Scientist: The target is a bacterial peptidase S24-like protein, possibly a single domain of it.

Its sequence is MSETRINVETFKQNLNATGQDFKHNMSSEGSCSENEPYAMQVIDDSMEPEFAKGCVIVIDPTGIVRDGAYVFAIDDKDEYIFRQLRIVEGKYILVALNDDYEAIEISGMKRIEGVITQRSAGSYRPPNGKRRSYHKWYDK

The starting minibinder, 84 residues long, is LTEEERFRRRAERAAIDLLELMFDGEPEPRIRILSIVVDGNVARVFARVRQFGYIYHVFLVILFQKPGAPLLIRFLMRAEPAPQ

Predicted structure:
């Protein structure tokens, strides 16, 4: 049994329970939805140089999945993974931007949890002190 | 540092980075972390962001599954006009 498979189910349960608690304690004026964006912190160098280790990315579960999109997905070992999606001859391939990582084929679009729409500057400290100038948004 | 203290520090840094990203713009957001409560592998963060004449109350849940796994973050927010 994969540790990541257990973690994925635990994460979804915790995420849903916390969202329900927040909605219960706050107005239900529609500021929260079941498909609202969430985030993760990038933990390795697999998507460098575009996504530096330690940066935060925002994931849109309703984003349009297309060839070339950056995606949050479940890989062939049932682990959460962050990669670029390539669709080649009907096959879904998860590709790292760092050449040291091997491509991973997945079974299809159902393995894709969402599309990355934003990236933080991470640990970069520009000389002018404005880290926000290095934030980036991605087309859906 | 203890494991919990390391998690707390990572959670705080990730929350601030996320909030700076979500509220990127002029004027710069004024971010205040009001509380961080760690319960096992979950950090519950309450923050306040002031920008554009509004106060945003932000609740973040940060999940640490295990060493080597990413921090996963869900957030909900509610805005109200800032008092003058």
């Amino acid at each position: 049994m994969s540790e990541t498979r257990i973690n994925v189910e635990t994460f979804k349960q915790n995420l849903n329970a916390t969202g329900q608690d927040f909605k219960h304690n706050m107005s239900s004026e529609g500021s929260c939805s079941e498909n609202e964006p969430y985030a993760m912190q990038v933990i390795d160098d697999s998507m460098e140089p575009e996504f530096a280790k330690g940066c935060v990315i925002v994931i849109d579960p309703t984003g349009i999945v297309r060839d070339g999109a950056y995606v949050f997905a479940i890989d062939d070992k049932d682990e959460y993974i962050f990669r670029q999606l390539r669709i080649v001859e009907g096959k879904y391939i998860l590709v790292a931007l760092n050449d040291d990582y091997e491509a991973i084929e997945i079974s299809g679009m159902k393995r894709i949890e969402g599309v990355i729409t934003q990236r933080s500057a991470g640990s970069y400290r520009p000389p002018n002190g404005k880290r926000r100038s290095y934030h980036k948004w991605y087309d859906k | 540092l203890t494991e919990e203290e390391r998690f707390r520090r990572r959670a705080e840094r990730a929350a601030i980075d996320l909030l700076e990203l979500m509220f990127d713009g002029e004027p710069e957001p004024r971010i205040r972390i009001l509380s961080i409560v760690v319960d096992g592998n979950v950090a519950r963060v309450f923050a306040r962001v002031r920008q554009f004449g509004y106060i945003y109350h932000v609740f973040l849940v940060i999940l640490f599954q295990k060493p080597g796994a990413p921090l996963l973050i869900r957030f909900l927010m509610r805005a109200e006009p800032a008092p003058q």

Where does it sit?

Colleague: The binder's fourth strand and preceding loop pair with the target backbone at Ala39 and Gln41. Its sheet covers the target helix around Phe22, while its helix and following loop reach target Arg131 and Arg132. All structures and binding changes here are computed predictions, not measurements.

Scientist: What does L21W+Q65T do?

Colleague: Leu21, in the binder's helix, nestles against target Gln118, Arg119, Ser120 and His135; loop residue Gln65 grazes target Thr10. Predicted binding is far weaker, with no reliable pose. Tryptophan may be too bulky for that niche.

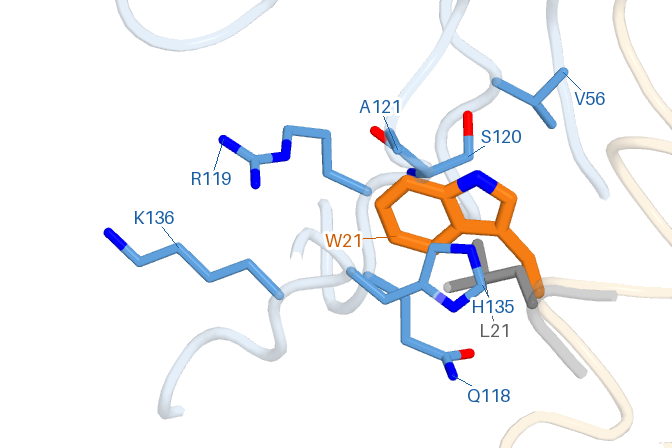
L21W overlaid on the earlier pose near target Gln118 and His135, with the old side chain gray, the new orange and target residues blue. Throughout, dashed lines are the polar contacts of just the one model drawn; the text counts only contacts that most of the models share.

Scientist: And F59I+L63K?

Colleague: On the binder's third strand, Phe59 rests on target Phe22 and Leu63 brushes target Asn14. The variant comes out far behind in the prediction. Its placement is uncertain, so contacts cannot explain why.

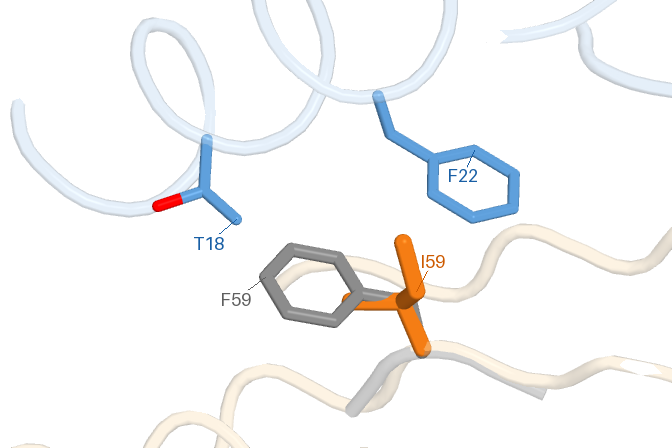
F59I overlaid on the earlier pose beside target Thr18 and Phe22.

Scientist: How about E26F+V42N+F75L+R78M?

Colleague: Binder Glu26 forms a salt bridge with target Arg132, Phe75 meets target Pro37 and Tyr38, Arg78 skims target Met26, and Val42 has no regular partner. This is a predicted loss, without a dependable pose. Removing a charge pair and an aromatic ring could both contribute.

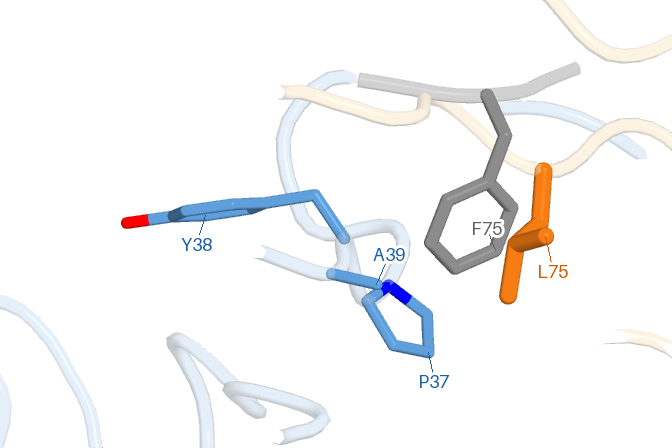
F75L beside target Pro37 and Tyr38.

Scientist: What of P29E+V61A+Q65T+P70M?

Colleague: Binder Pro29 touches target Arg132, Val61 target Thr18, and Pro70 target Met40 and Ile43; Gln65 grazes target Thr10. The predicted loss is large and the pose unresolved. Replacing two prolines might loosen the loops.

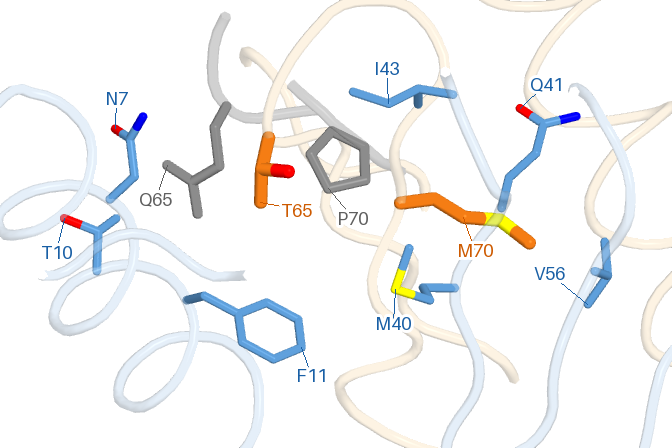
P70M+Q65T overlaid on the earlier pose near target Thr10, Met40 and Ile43.

Scientist: And F75W+R78H?

Colleague: Both lie on the fourth strand, Phe75 against target Pro37 and Tyr38, Arg78 just reaching target Met26. A large predicted gain makes this the best design so far. Trp75 lies against target Tyr38 while His78 stays peripheral, so the broader ring is the likelier cause, though neither mutation is tested alone.

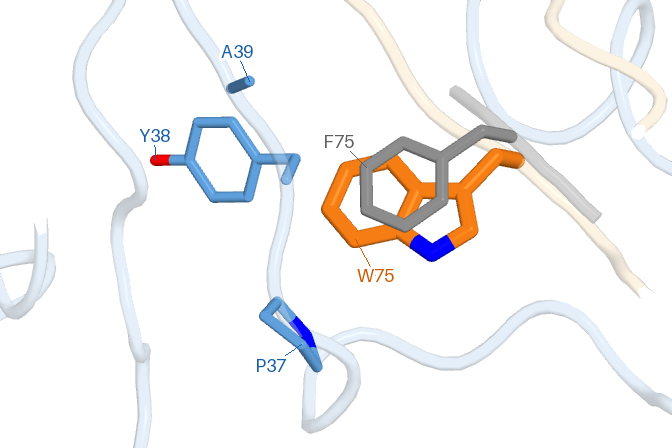
F75W beside target Pro37 and Tyr38.

Scientist: Building on that, what about D24W+R44Q+V58F+P70N?

Colleague: Binder Asp24 touches target Arg132, His135 and Trp137, Arg44 target Thr18, and Pro70 target Met40 and Ile43; Val58 makes no lasting contact. Predicted binding is weaker. Trp24 and Asn70 make new hydrogen bonds, but the binder's helix loses its links from Arg10 to target Gln41 and from Glu20 to target Arg131, which may outweigh them.

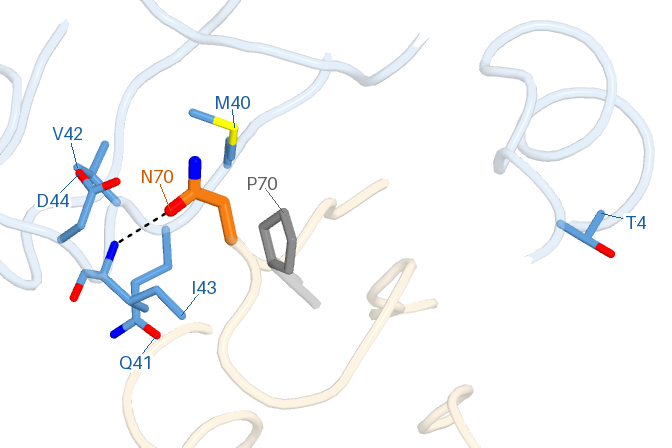
P70N near target Met40 and Ile43.

Scientist: What happens with D17L+V42K?

Colleague: Asp17, in the binder's helix, pairs with target Arg131, and Val42 brushes target Asn14. The mutations are predicted to weaken binding greatly, leaving no trustworthy pose. Leucine cannot keep the salt bridge, a plausible cost.

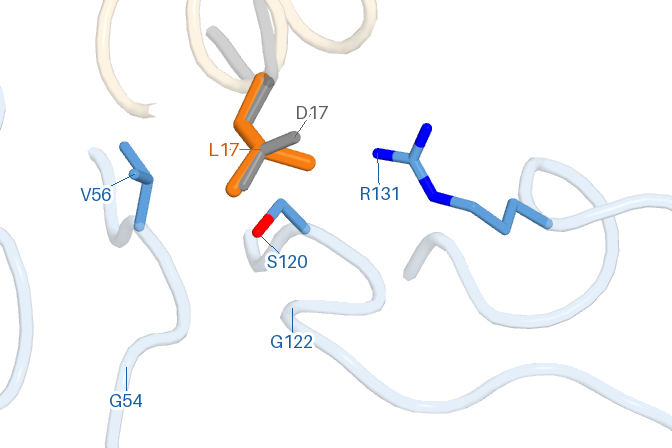
D17L overlaid on the earlier pose near target Val56 and Arg131.

Scientist: And G25Q+L71R?

Colleague: Both loop residues hydrogen-bond through their backbones, Gly25 to target Arg132 and Leu71 to target Gln41. The variant falls far behind in the prediction and has no settled placement. Arginine might disturb the start of the strand pairing.

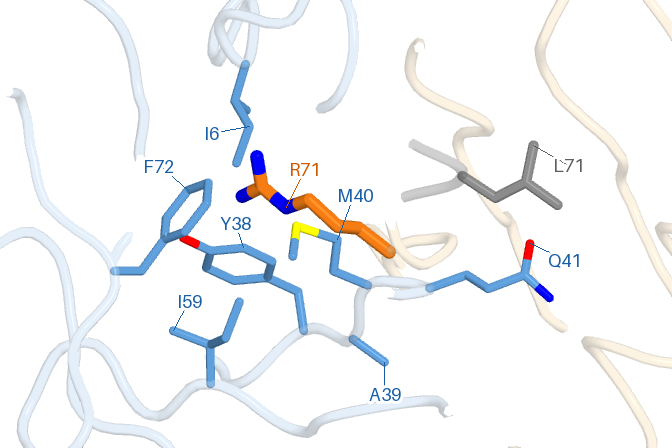
L71R overlaid on the earlier pose near target Met40 and Gln41.

Scientist: How does F59D+L63S+Q65E+L76R fare?

Colleague: Binder Phe59 and Leu76 share target Phe22, Leu63 now meets target Phe11, and Gln65 bonds to the backbone of target Arg5. Predicted binding is essentially unchanged, so these are not kept. Arg76 adds a salt bridge to target Glu36, perhaps offsetting reduced packing at positions 59 and 63.

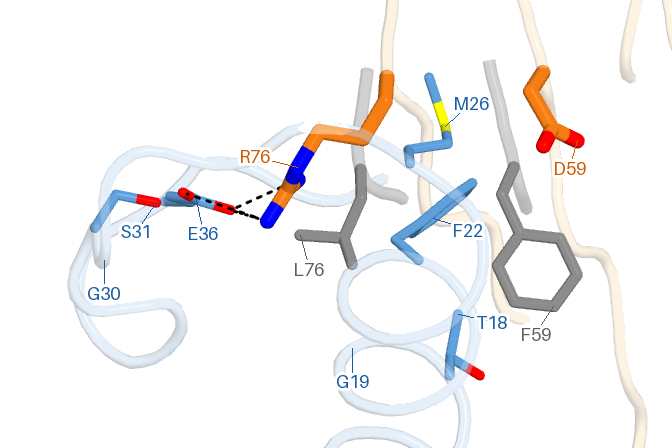
L76R+F59D near target Phe22 and Glu36.

Scientist: What about D24H+Q65L?

Colleague: Binder Asp24 lies against target Arg132, His135 and Trp137, and Gln65 has that bond to target Arg5. The prediction stays level. His24 retains only target Trp137 while Leu65 finds target Ile6 and Asn14, possibly an even trade.

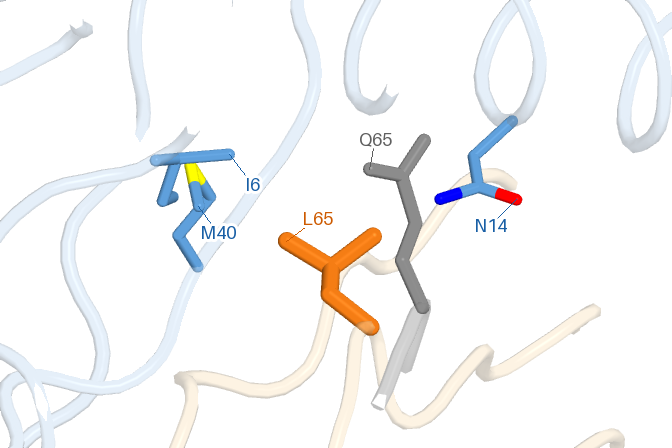
Q65L near target Ile6 and Asn14, with the old binder overlaid on the new pose.

Scientist: And L72F+H78R?

Colleague: Leu72, on the binder's fourth strand, touches target Phe11 and Met40; His78 skims target Met26. This variant comes out ahead in the prediction and is carried forward. Binder Phe72 keeps both partners and adds Ile6, Tyr38 and the target's own Phe72. The restored Arg78 remains marginal, so better filling of this hydrophobic pocket probably explains the gain.

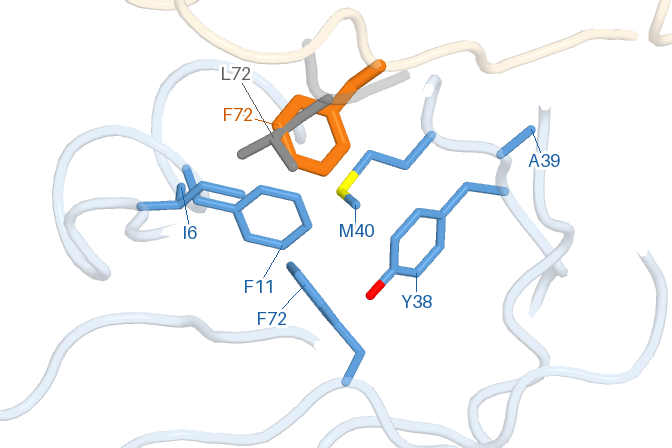
L72F among target Ile6, Phe11, Tyr38, Met40 and Phe72.

Scientist: What does L21S+P70K do?

Colleague: Binder Leu21 occupies its niche by target Gln118 and His135, and Pro70 covers target Ile6, Met40 and Ile43. There is a large predicted loss, with no clear pose. Serine may leave a cavity, and lysine may suit that nonpolar patch poorly.

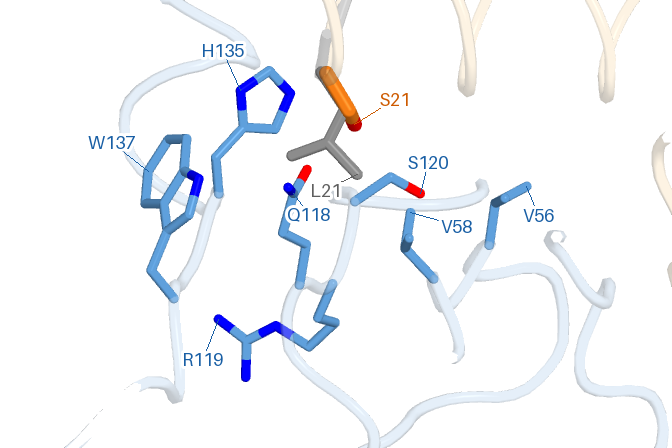
L21S overlaid on the earlier pose near target Gln118, His135 and Trp137.

Scientist: And G25S+L63T+F64R+L76R?

Colleague: Binder Gly25 grazes target Arg132, Leu63 meets target Asn14, Phe64 lacks a consistent partner, and Leu76 rests on target Phe22 and Met26. Predicted binding is stronger, and all four mutations join the best design so far. Arg76 preserves the packing, and both it and binder Arg74 now pair with target Glu36. Arginine's long stem and charged tip seem to suit this spot, although the earlier variant containing L76R only draws level, so the accompanying mutations matter.

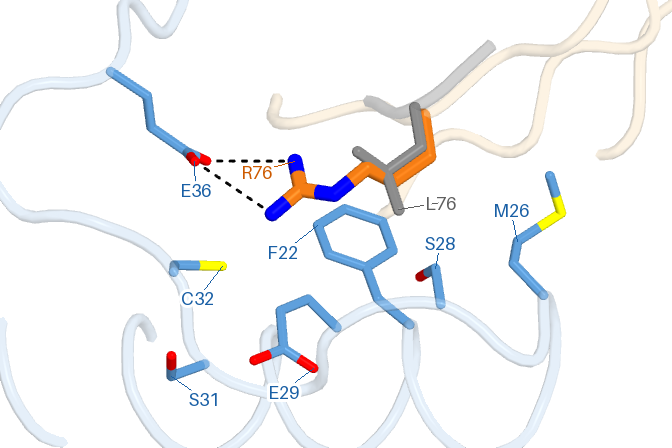
L76R beside target Phe22, Met26 and Glu36.

Scientist: From there, what about D17G+F59V?

Colleague: Binder Asp17 contacts target Val56 and Arg131, while Phe59 spans target Asp21, Phe22, Asn25 and Met26. The pair is predicted to weaken binding. Gly17 loses the salt bridge and Val59 reaches only target Met26; either could be responsible.

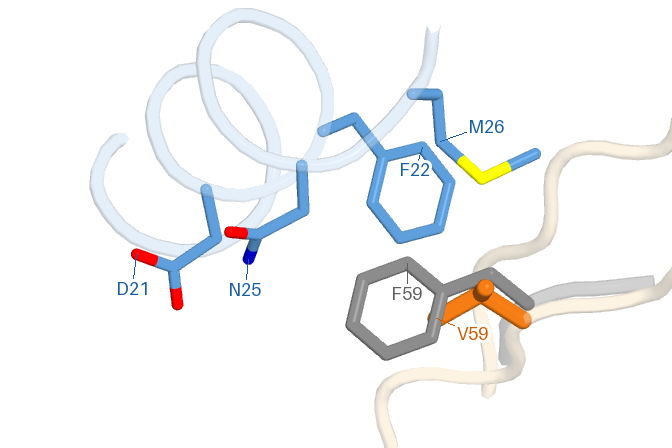
F59V near target Phe22 and Met26.

Scientist: And D17F+P70F?

Colleague: Binder Asp17 again starts paired with target Arg131, and Pro70 touches target Thr4, Ile6, Met40 and Ile43. Predicted binding is much weaker. Both rings find plenty to touch, but that apparently cannot replace the salt bridge, the proline's rigidity, or both.

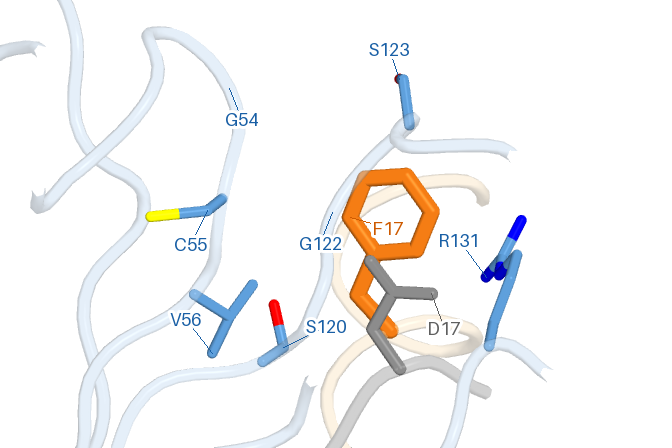
D17F near target Val56 and Arg131.

Scientist: How about E28W+F59I?

Colleague: Binder loop residue Glu28 pairs with target Arg132, and Phe59 covers the target helix around Phe22. The prediction hardly moves. Trp28 still leans on target Arg132, and Ile59 keeps target Phe22, Asn25 and Met26. Isoleucine thus seems tolerable here, hinting that the earlier loss with F59I involves L63K or the different starting point.

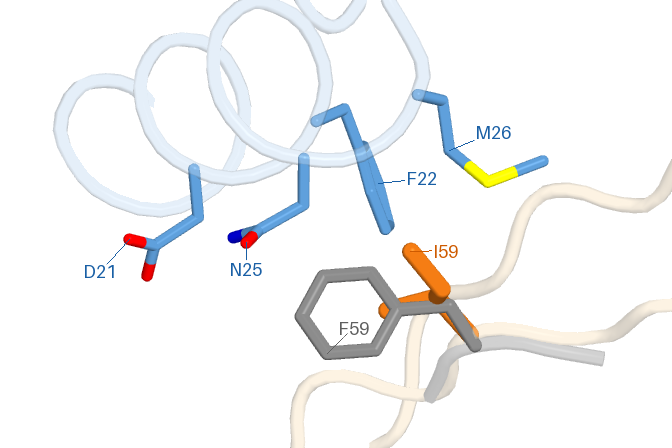
F59I beside target Phe22, Asn25 and Met26.

Scientist: What happens with V61G+R74F?

Colleague: Binder Val61 touches target Thr18, Asp21 and Phe22; Arg74 lies along target Leu15, Thr18, Phe22 and Tyr38 and pairs with Glu36. Predicted binding is about the same. Phe74 contacts target Phe11, Leu15, Thr18 and Tyr38, which may compensate for the missing salt bridge and valine.

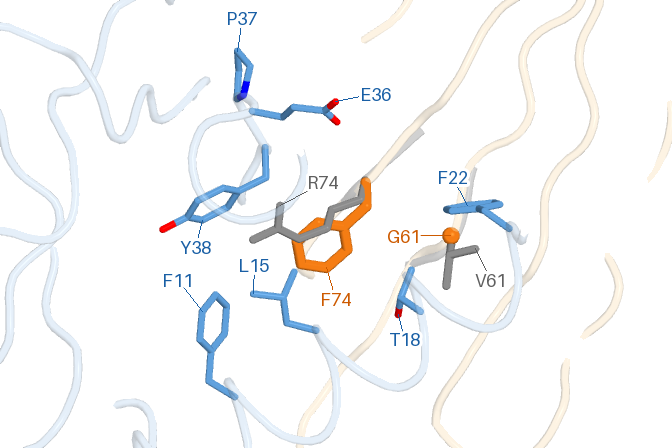
R74F+V61G near target Phe11, Leu15, Thr18 and Tyr38.

Scientist: And D17K+R74I?

Colleague: Both binder residues form salt bridges, Asp17 with target Arg131 and Arg74 with target Glu36. The variant comes out far behind in the prediction. Both bridges vanish, along with two from the binder's acidic loop, though Lys17 bonds to the backbone of target Gly54 and Ile74 retains most packing. Since the variant with R74F holds level, I suspect the positive lysine near target Arg131.

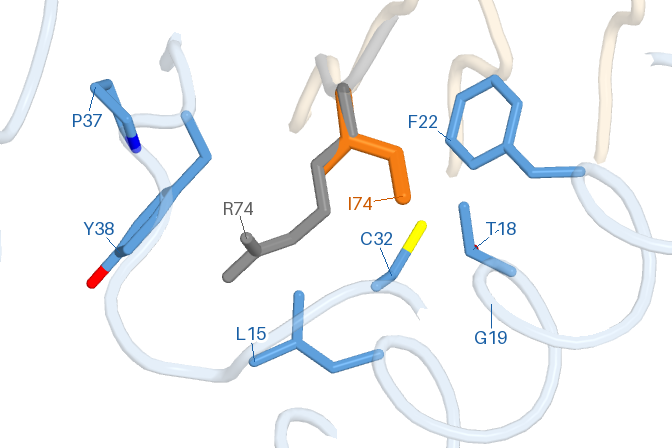
R74I near target Leu15, Thr18 and Phe22.

Scientist: Which design ranks highest overall?

Colleague: The one carrying G25S+L63T+F64R+L72F+F75W+L76R, whose predicted binding is far stronger than the start's.

Its sequence is LTEEERFRRRAERAAIDLLELMFDSEPEPRIRILSIVVDGNVARVFARVRQFGYIYHVFLVITRQKPGAPLFIRWRMRAEPAPQ

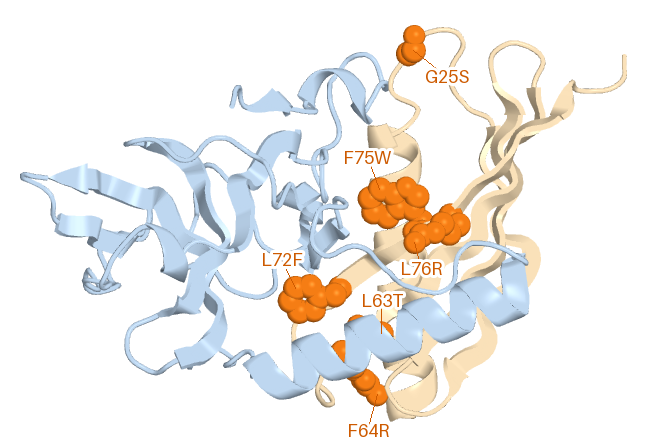
The final complex, with the target pale blue, the binder pale orange and side chains that differ from the start as orange spheres.

Scientist: So what does this target want from a binder?

Colleague: The predictions favor backbone pairing through binder positions 71 and 73, with phenylalanine at 72 filling the hydrophobic pocket and tryptophan at 75 against target Tyr38. Arginine at 76 can cover target Phe22 while reaching Glu36, and 74 accepts arginine or phenylalanine. Elsewhere they favor aspartate at 17 facing target Arg131, a medium-sized leucine at 21 and proline at 70.

Every variant replacing one of those three is predicted to bind more weakly, so avoid losing that negative charge, resizing the leucine or exchanging the proline. Binder positions 28, 59 and 65 look more forgiving. Because the mutations always come in groups, each of these preferences remains an inference.